Antibody Fv variants against CutA

The target was the divalent-cation tolerance protein CutA from a Gemmatimonadota bacterium.

Target sequence: MGDTGAAADATVVDEGAEVVTVLMTAPGAGAAAEVVGQLVEERLVACGNILPGAVSIYRWEGEVHRDDESVVILKTTRRLLSRVLARAEQLHPYDVPELLVHEVADGAGAYLDWVRRECRPGAGA

Starting Fv, numbered sequentially along each chain: VH: QVQLVQSGAEVKKPGSSVKVSCKASGYLYILGYIEWVRQAPGQGLEWMGIINSNNGNTDYNQRFKGRVTITADESTSTAYMELSSLRSEDTAVYYCARAKGRRRYILGLWGQGTLVTVSS VL: DIVMTQTPLSLSVTPGQPASISCRSSQSVLGEGGTNNLHWYLQKPGQSPQLLIYEGTKRFSGVPDRFSGSGSGTDFTLKISRVEAEDVGVYYCMQTFQGPHTFGQGTKLEIK

Modelled complex:
């Protein structure tokens, strides 16, 4: 046990430490990798899975479009969530990027602990 | 179709200010990023700056720093560019431009241009 | 600032003949994900600029297929396979890799 989990009270829920995922789309795996790489480097997310080969059909400003995209699954904590969303928006090539938060109902303890440990951004910008 | 409609031509004296409006009309979700570009008579295009209309963040060409202010009002889908301490060299057509698709910086929509003439 | 250099600055073409315009940036405009942040615009006489090619090679909606873009990094080319009368105007390349965004000087295309 790396960090002594015995310091955490079993009856106290730290909602800020709760692991969440963020679903993001990007115009290809390269653009996705640029965003994910920067978020990981800044320690705002523990990781991002990039799944290429999505076909996206959607309406935008009155027209229907068909694009190839990549889907990304980001892993972070609730405490960092607002910073992750803001930073991803800044880095993203779209004006209105898809950034959807999903609750994690449960998970493998060691993996969840790893996410919490890695999501510790440095000071400042 | 989304269109950018700019305010009308202006004649200004040196030392004064001008504020050009750029209104997006038609079906749009957000105003987004608005870029401003000017063109002096017989000259090429010169980038002035950009605003993210959602959060108000701006970036300016250093050539204009201190004289240019770009603002946006999402409630009216209108961006503004104000240039102060006008000189005769500021006589130009001023354009606003924005993306037509989802990708920022790819200027598929341009306003009609606003001629600003600075003369004594 | 990234300097964009176009050659030639003026081009006179017989109708039906090809035209080629070069744009060189003072540093690479290629993003880490492989996207070239280089775009081409045409300004017809008395009109606002209009987008022709984005991200180096992609044709904007409604642009005829006689227009094509090529190149990467620092060297880009716009080609018109068969020049028509409506192609008259000034062509600009623009980089959006970093602020300030910058344009080339323009290439005026005329019909002989």
């Amino acid at each position: 046990m790396g960090d002594t989990g015995a310091a955490a009270d079993a009856t106290v829920v730290d909602e800020g430490a709760e692991v969440v995922t963020v679903l993001m789309t990007a115009p290809g795996a390269g653009a996705a990798a640029e965003v994910v790489g920067q978020l990981v480097e800044e320690r705002l997310v523990a990781c991002g899975n990039i799944l290429p080969g999505a076909v996206s059909i959607y309406r935008w400003e009155g027209e229907v479009h068909r694009d190839d995209e990549s889907v990304v699954i980001l892993k972070t904590t609730r405490r960092l969530l607002s910073r992750v969303l803001a930073r991803a928006e800044q880095l993203h090539p779209y004006d209105v990027p898809e950034l959807l938060v999903h609750e994690v109902a449960d998970g493998a303890g060691a993996y969840l602990d790893w996410v919490r440990r890695e999501c510790r951004p440095g000071a400042g910008a | 179709q989304v269109q950018l409609v700019q305010s009308g031509a202006e004649v200004k004296k040196p030392g004064s200010s001008v504020k050009v409006s750029c209104k997006a009309s038609g079906y749009l979700y957000i105003l987004g990023y608005i870029e401003w570009v000017r063109q002096a008579p017989g000259q090429g295009l010169e980038w002035m700056g950009i605003i993210n209309s959602n959060n108000g963040n701006t970036d300016y060409n250093q050539r204009f720093k201190g004289r240019v202010t770009i603002t946006a009002d999402e409630s009216t889908s209108t961006a503004y560019m104000e240039l102060s301490s006008l000189r005769s060299e500021d006589t130009a057509v001023y354009y606003c431009a924005r993306a037509k698709g989802r990708r920022r910086y790819i200027l598929g929509l341009w306003g009609q241009g606003t001629l600003v003439t600075v003369s004594s | 600032d990234i300097v964009m250099t176009q050659t030639p600055l003026s081009l006179s073409v017989t109708p039906g003949q090809p035209a080629s315009i070069s744009c060189r940036s003072s540093q690479s405009v290629l993003g880490e994900g492989g996207t070239n942040n280089l775009h081409w615009y045409l300004q017809k006489p008395g009109q606002s600029p209009q987008l022709l090619i984005y991200e180096g090679t992609k044709r904007f909606s409604g642009v005829p297929d006689r227009f094509s873009g090529s190149g990467s990094g620092t060297d880009f080319t716009l080609k018109i396979s068969r020049v028509e009368a409506e192609d008259v105007g000034v062509y600009y390349c623009m980089q959006t890799f970093q602020g300030p965004h910058t344009f080339g000087q323009g290439t005026k295309l005329e019909i002989k």

All structures and binding outcomes here were computed, and none were measured.

1. The first variant changed heavy-chain tyrosine 29 to phenylalanine, glycine 32 to proline and glycine 101 to arginine. In predicted binding, it was a large step backward from the starting Fv, our initial reference. The original residues only grazed target Glu61, Asp95 and Trp60, respectively, and the variant could not be placed reliably. Replacing two glycines may have distorted or crowded the loops, but no single mutation could be blamed.

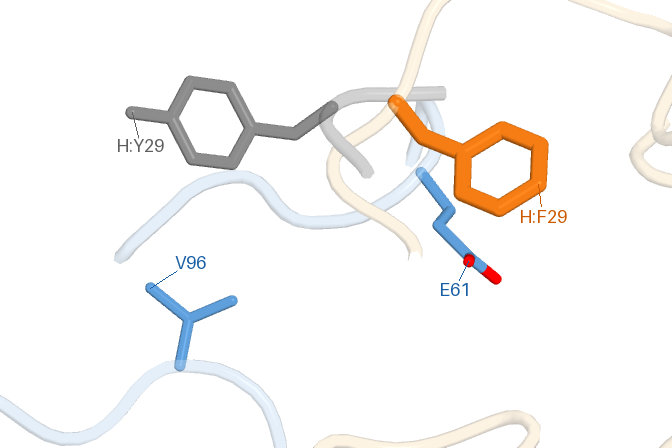
Heavy-chain tyrosine 29 to phenylalanine beside target Glu61 and Val96, with the old side chain gray, the new one orange and target residues blue. Each close-up shows one of several predicted models, with close polar atoms joined by dashes; some don't hold up in repeat predictions, and the text doesn't count them.

2. With heavy-chain arginine 98 changed to alanine, arginine 103 to asparagine and arginine 104 to lysine, the Fv was predicted to bind far more loosely. In the reference, Arg98 formed a salt bridge with target Glu61, and Arg103 lay against target Pro27 and Tyr94. Arg104 paired with target Asp95 and hydrogen-bonded to the nearby backbone. No dependable complex emerged to show which change mattered.

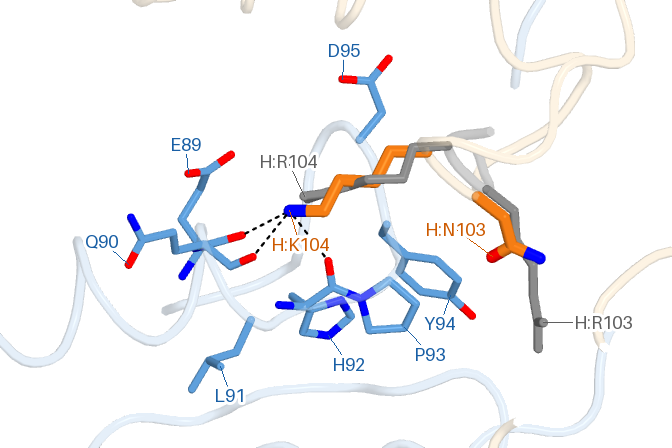
Heavy-chain arginine 104 to lysine and arginine 103 to asparagine, with target Glu89 through Asp95.

3. Changing heavy-chain tyrosine 33 to lysine, with light-chain glutamate 32 to serine and glycine 33 to leucine, was predicted to be very detrimental to binding. Heavy-chain Tyr33 had brushed target Asp95, while both light-chain residues hydrogen-bonded to target Glu34 through their backbones. Such bonds depend on loop shape, which leucine may have altered, although the variant's placement was too uncertain to tell.

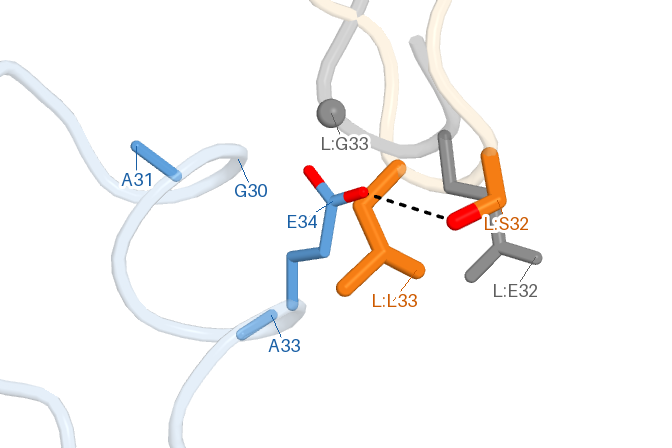
Light-chain glycine 33 to leucine and glutamate 32 to serine, with target Gly30, Ala31, Ala33 and Glu34.

4. Per the model, heavy-chain arginine 103 to tryptophan probably impaired recognition of the target. Arginine had rested against target Pro27 and Tyr94, and tryptophan yielded no trustworthy arrangement. A broad, rigid ring perhaps fitted that surface less well than a long, flexible side chain.

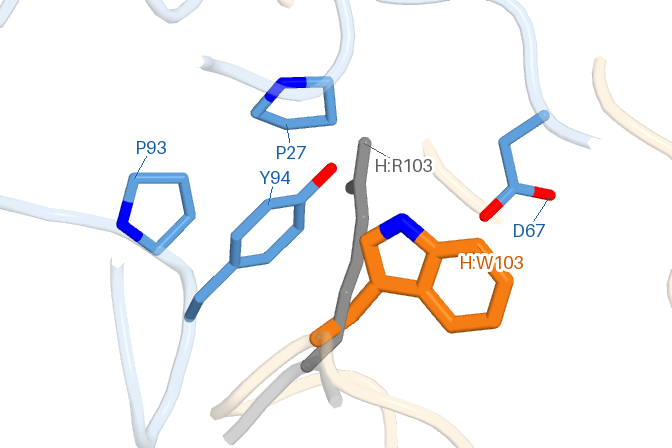
Heavy-chain arginine 103 to tryptophan, with target Pro27, Asp67, Pro93 and Tyr94.

5. For heavy-chain arginine 98 to asparagine and arginine 104 to threonine, the computed consequence for complex formation was a large loss. The arginines had formed salt bridges with target Glu61 and Asp95, respectively. The new contacts remained uncertain, but short, neutral side chains presumably lacked both the charge for those partners and the reach to the target backbone around Glu89.

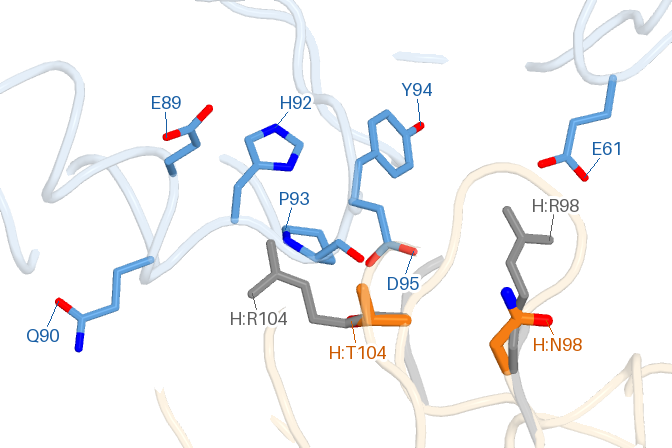
Heavy-chain arginine 104 to threonine and arginine 98 to asparagine, overlaid on the reference pose, with target Glu61, Glu89 and Asp95.

6. With heavy-chain leucine 28 changed to histidine, glycine 101 to methionine and arginine 103 to tryptophan, predicted binding worsened sharply. Leu28 had leaned on target Glu61, and Gly101 had skimmed target Trp60. No convincing pose resulted. Tryptophan had already been unfavorable alone, so the larger loss suggested an added cost from one or both accompanying mutations.

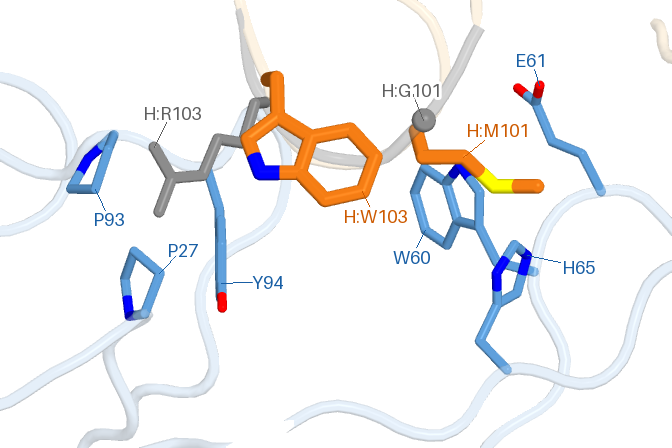
Heavy-chain arginine 103 to tryptophan and glycine 101 to methionine, overlaid on the reference pose, with target Pro27, Trp60 and Tyr94.

7. Heavy-chain tyrosine 27 to glutamate and arginine 102 to lysine, with light-chain glycine 33 to arginine, put predicted binding far behind the reference. Heavy-chain Arg102 had nestled against target Tyr58, Trp60 and Tyr94 while forming salt bridges with Asp67 and Glu69. Heavy-chain Tyr27 had touched target Glu61 and Gly62. Without a reliable structure, both repulsion from target Glu61 and loss of arginine's flat guanidinium group remained possible causes, as did the light-chain change.

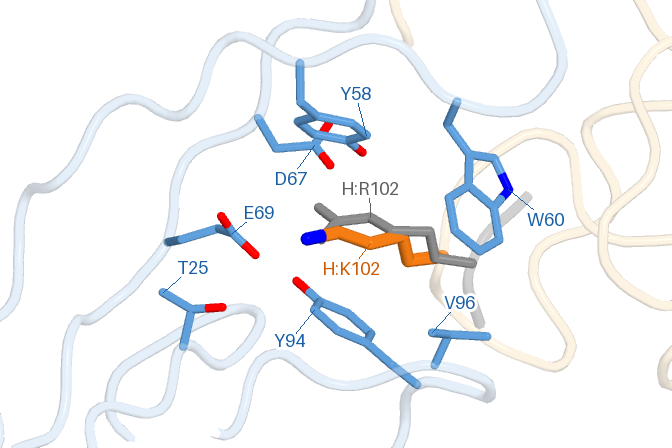
Heavy-chain arginine 102 to lysine, with target Tyr58, Trp60, Asp67, Glu69 and Tyr94.

8. Once heavy-chain arginine 102 went to tyrosine and light-chain glycine 31 to lysine, the Fv was expected to bind much more weakly. The glycine had made only glancing contact with target Glu34. Tyrosine could not reproduce the arginine's salt bridges, a plausible cost, but the pose was unresolved and the two effects could not be separated.

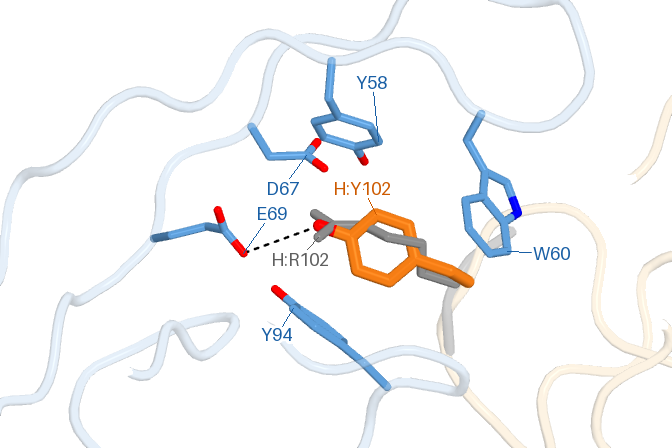
Heavy-chain arginine 102 to tyrosine, with target Tyr58, Trp60, Asp67, Glu69 and Tyr94.

9. Heavy-chain tyrosine 33 to phenylalanine and arginine 104 to lysine were together predicted to benefit binding. Phe33, lacking the hydroxyl, settled against target Asp95, which tyrosine had scarcely reached. Lys104 kept hydrogen bonds to the backbone of target Glu89, Gln90, His92 and Pro93. It gave up the Tyr94 hydrogen bond and Asp95 salt bridge, but lay along target Pro93 through Asp95. Its amine plausibly suited the carbonyls exposed where the target helix ended. Both mutations were carried into the new reference.

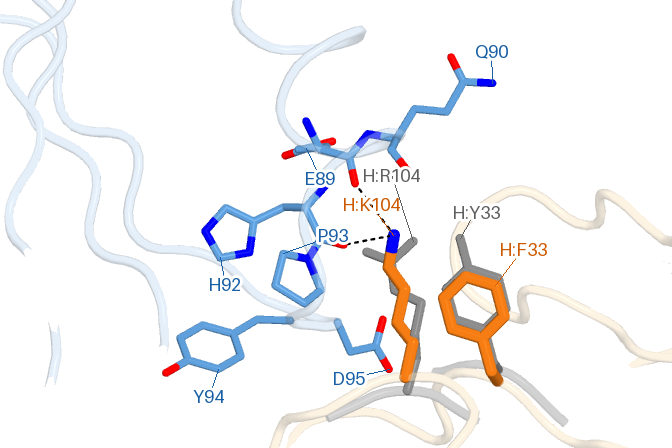
Heavy-chain arginine 104 to lysine and tyrosine 33 to phenylalanine, with target Glu89, Gln90 and His92 through Asp95.

10. Heavy-chain arginine 103 to asparagine probably impaired recognition severely, according to the model. The variant found no well-defined position, and asparagine was perhaps too short and polar to cover target Pro27 and Tyr94 as arginine had. This mutation may therefore have contributed to the loss in variant 2.

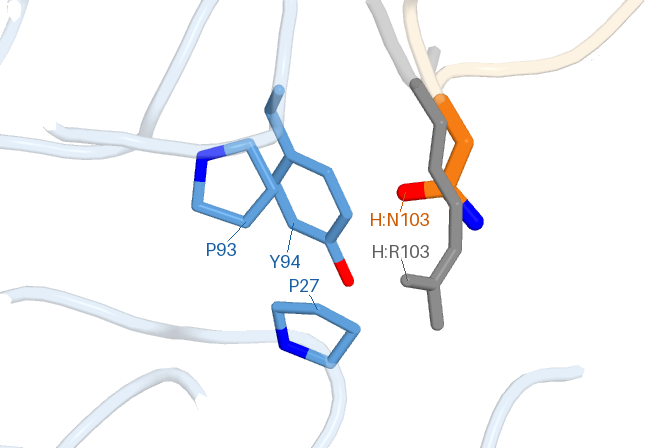
Heavy-chain arginine 103 to asparagine, with target Pro27, Pro93 and Tyr94.

11. Heavy-chain arginine 103 to tyrosine meant a loss for modelled complex formation. Tyrosine retained contact with target Pro27 and Tyr94 and added Pro93, while heavy-chain Lys104 lost its packing against target Asp95. The ring may have gained its extra contact at its neighbor's expense, and the missing positive charge may also have mattered.

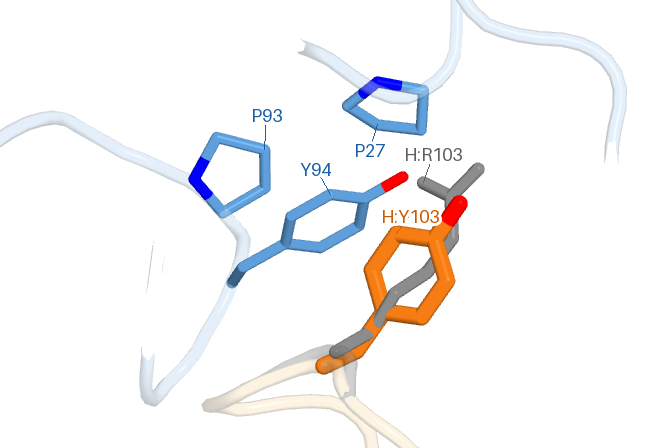
Heavy-chain arginine 103 to tyrosine, with target Pro27, Pro93 and Tyr94.

12. With heavy-chain phenylalanine 33 returned to tyrosine, asparagine 54 changed to histidine and arginine 102 to isoleucine, predicted binding worsened greatly. Phe33 had contacted target Asp95, whereas Asn54 had no consistent partner. Branched, uncharged isoleucine seemed a poor match for the aromatic and acidic site of Arg102, but there was no credible complex to confirm this.

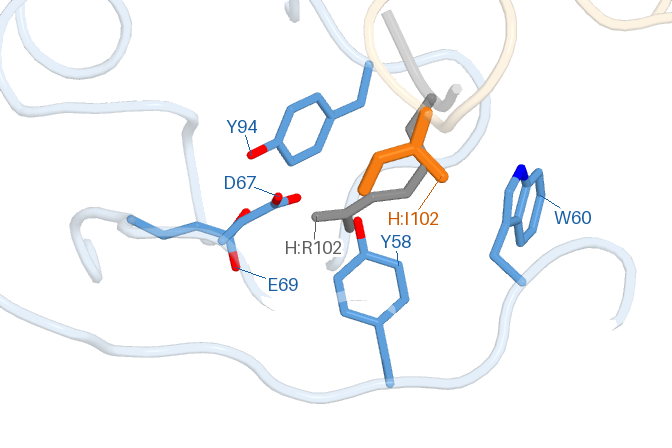
Heavy-chain arginine 102 to isoleucine, with target Tyr58, Trp60, Asp67, Glu69 and Tyr94.

13. Heavy-chain isoleucine 30 to threonine and alanine 99 to glutamate, with light-chain glycine 31 to serine, gave an improvement in predicted binding over the reference. Light-chain Ser31 gained a hydrogen bond to target Glu34. Heavy-chain Thr30 only brushed target Val96, where isoleucine had packed, and heavy-chain Glu99 made new contact with target Asp95 despite their like charges. Heavy-chain Arg102 also lost its salt bridge to target Asp67. These mixed contacts did not readily explain the gain. All three mutations joined the reference.

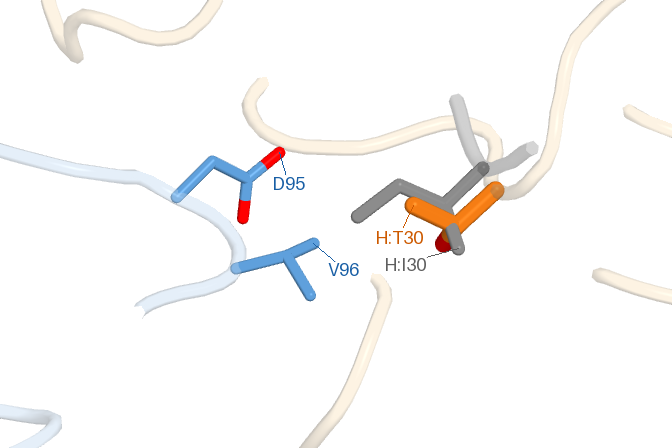
Heavy-chain isoleucine 30 to threonine, with target Asp95 and Val96.

14. After heavy-chain arginine 102 was changed to leucine, the Fv was predicted to bind more loosely. Leucine preserved the packing against target Tyr58, Trp60 and Tyr94 and the backbone hydrogen bond to Asp95. The salt bridge to target Glu69 disappeared, as did a hydrogen bond that heavy-chain Asn54 had by then formed with target Asp95. Hydrophobic contact apparently supplied only part of what this site favored.

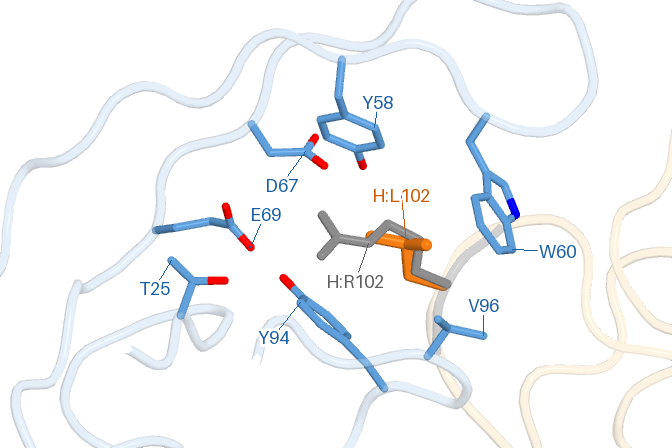
Heavy-chain arginine 102 to leucine, with target Tyr58, Trp60, Glu69 and Tyr94.

15. Heavy-chain asparagine 54 to arginine was predicted to be beneficial for binding. Asparagine had offered target Asp95 a hydrogen bond, whereas arginine formed a salt bridge with its carboxylate and hydrogen-bonded to its backbone. The added charge may also have eased repulsion between target Asp95 and heavy-chain Glu99. The mutation was kept.

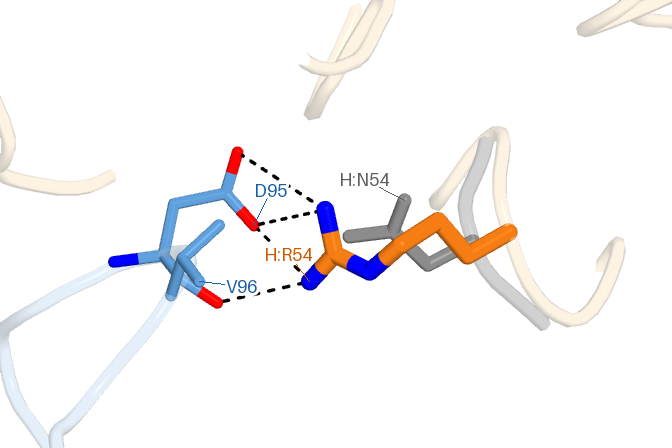
Heavy-chain asparagine 54 to arginine, with target Asp95 and Val96.

Variant 15 ranked highest in the series, far above the start in predicted binding, with a moderately confident interface. It carried heavy-chain Thr30, Phe33, Arg54, Glu99 and Lys104, plus light-chain Ser31.

Final sequence: VH: QVQLVQSGAEVKKPGSSVKVSCKASGYLYTLGFIEWVRQAPGQGLEWMGIINSRNGNTDYNQRFKGRVTITADESTSTAYMELSSLRSEDTAVYYCAREKGRRKYILGLWGQGTLVTVSS VL: DIVMTQTPLSLSVTPGQPASISCRSSQSVLSEGGTNNLHWYLQKPGQSPQLLIYEGTKRFSGVPDRFSGSGSGTDFTLKISRVEAEDVGVYYCMQTFQGPHTFGQGTKLEIK

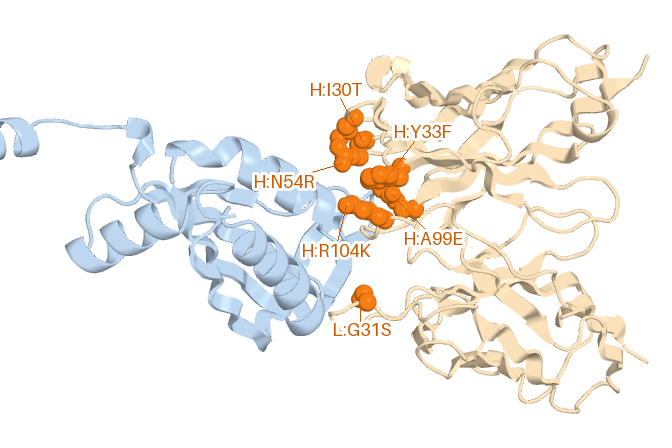
The final complex, with the target pale blue, the Fv pale orange and side chains that differ from the start as orange spheres.

Overall, the predictions favored a positively charged third heavy-chain loop. They preferred arginine at 102, against target Tyr58, Trp60, Tyr94 and Glu69, and arginine at 103, across target Pro27 and Tyr94. Position 104 suited a long, positive side chain reaching the target backbone at Glu89, Gln90 and His92. Heavy-chain Arg98 retained its pairing with target Glu61, though it was never tested alone. Around that core, the predictions favored heavy-chain Arg54 at target Asp95. Heavy-chain Phe33 beside the same aspartate and light-chain Ser31 at target Glu34 had support only in combinations, as did heavy-chain Lys104.

The predictions argued against uncharged replacements at heavy-chain 102 and 103, even when packing survived. More tentatively, they disfavored short, neutral residues at heavy-chain 98 and 104, and bulky replacements for the glycines at heavy-chain 101 and light-chain 33.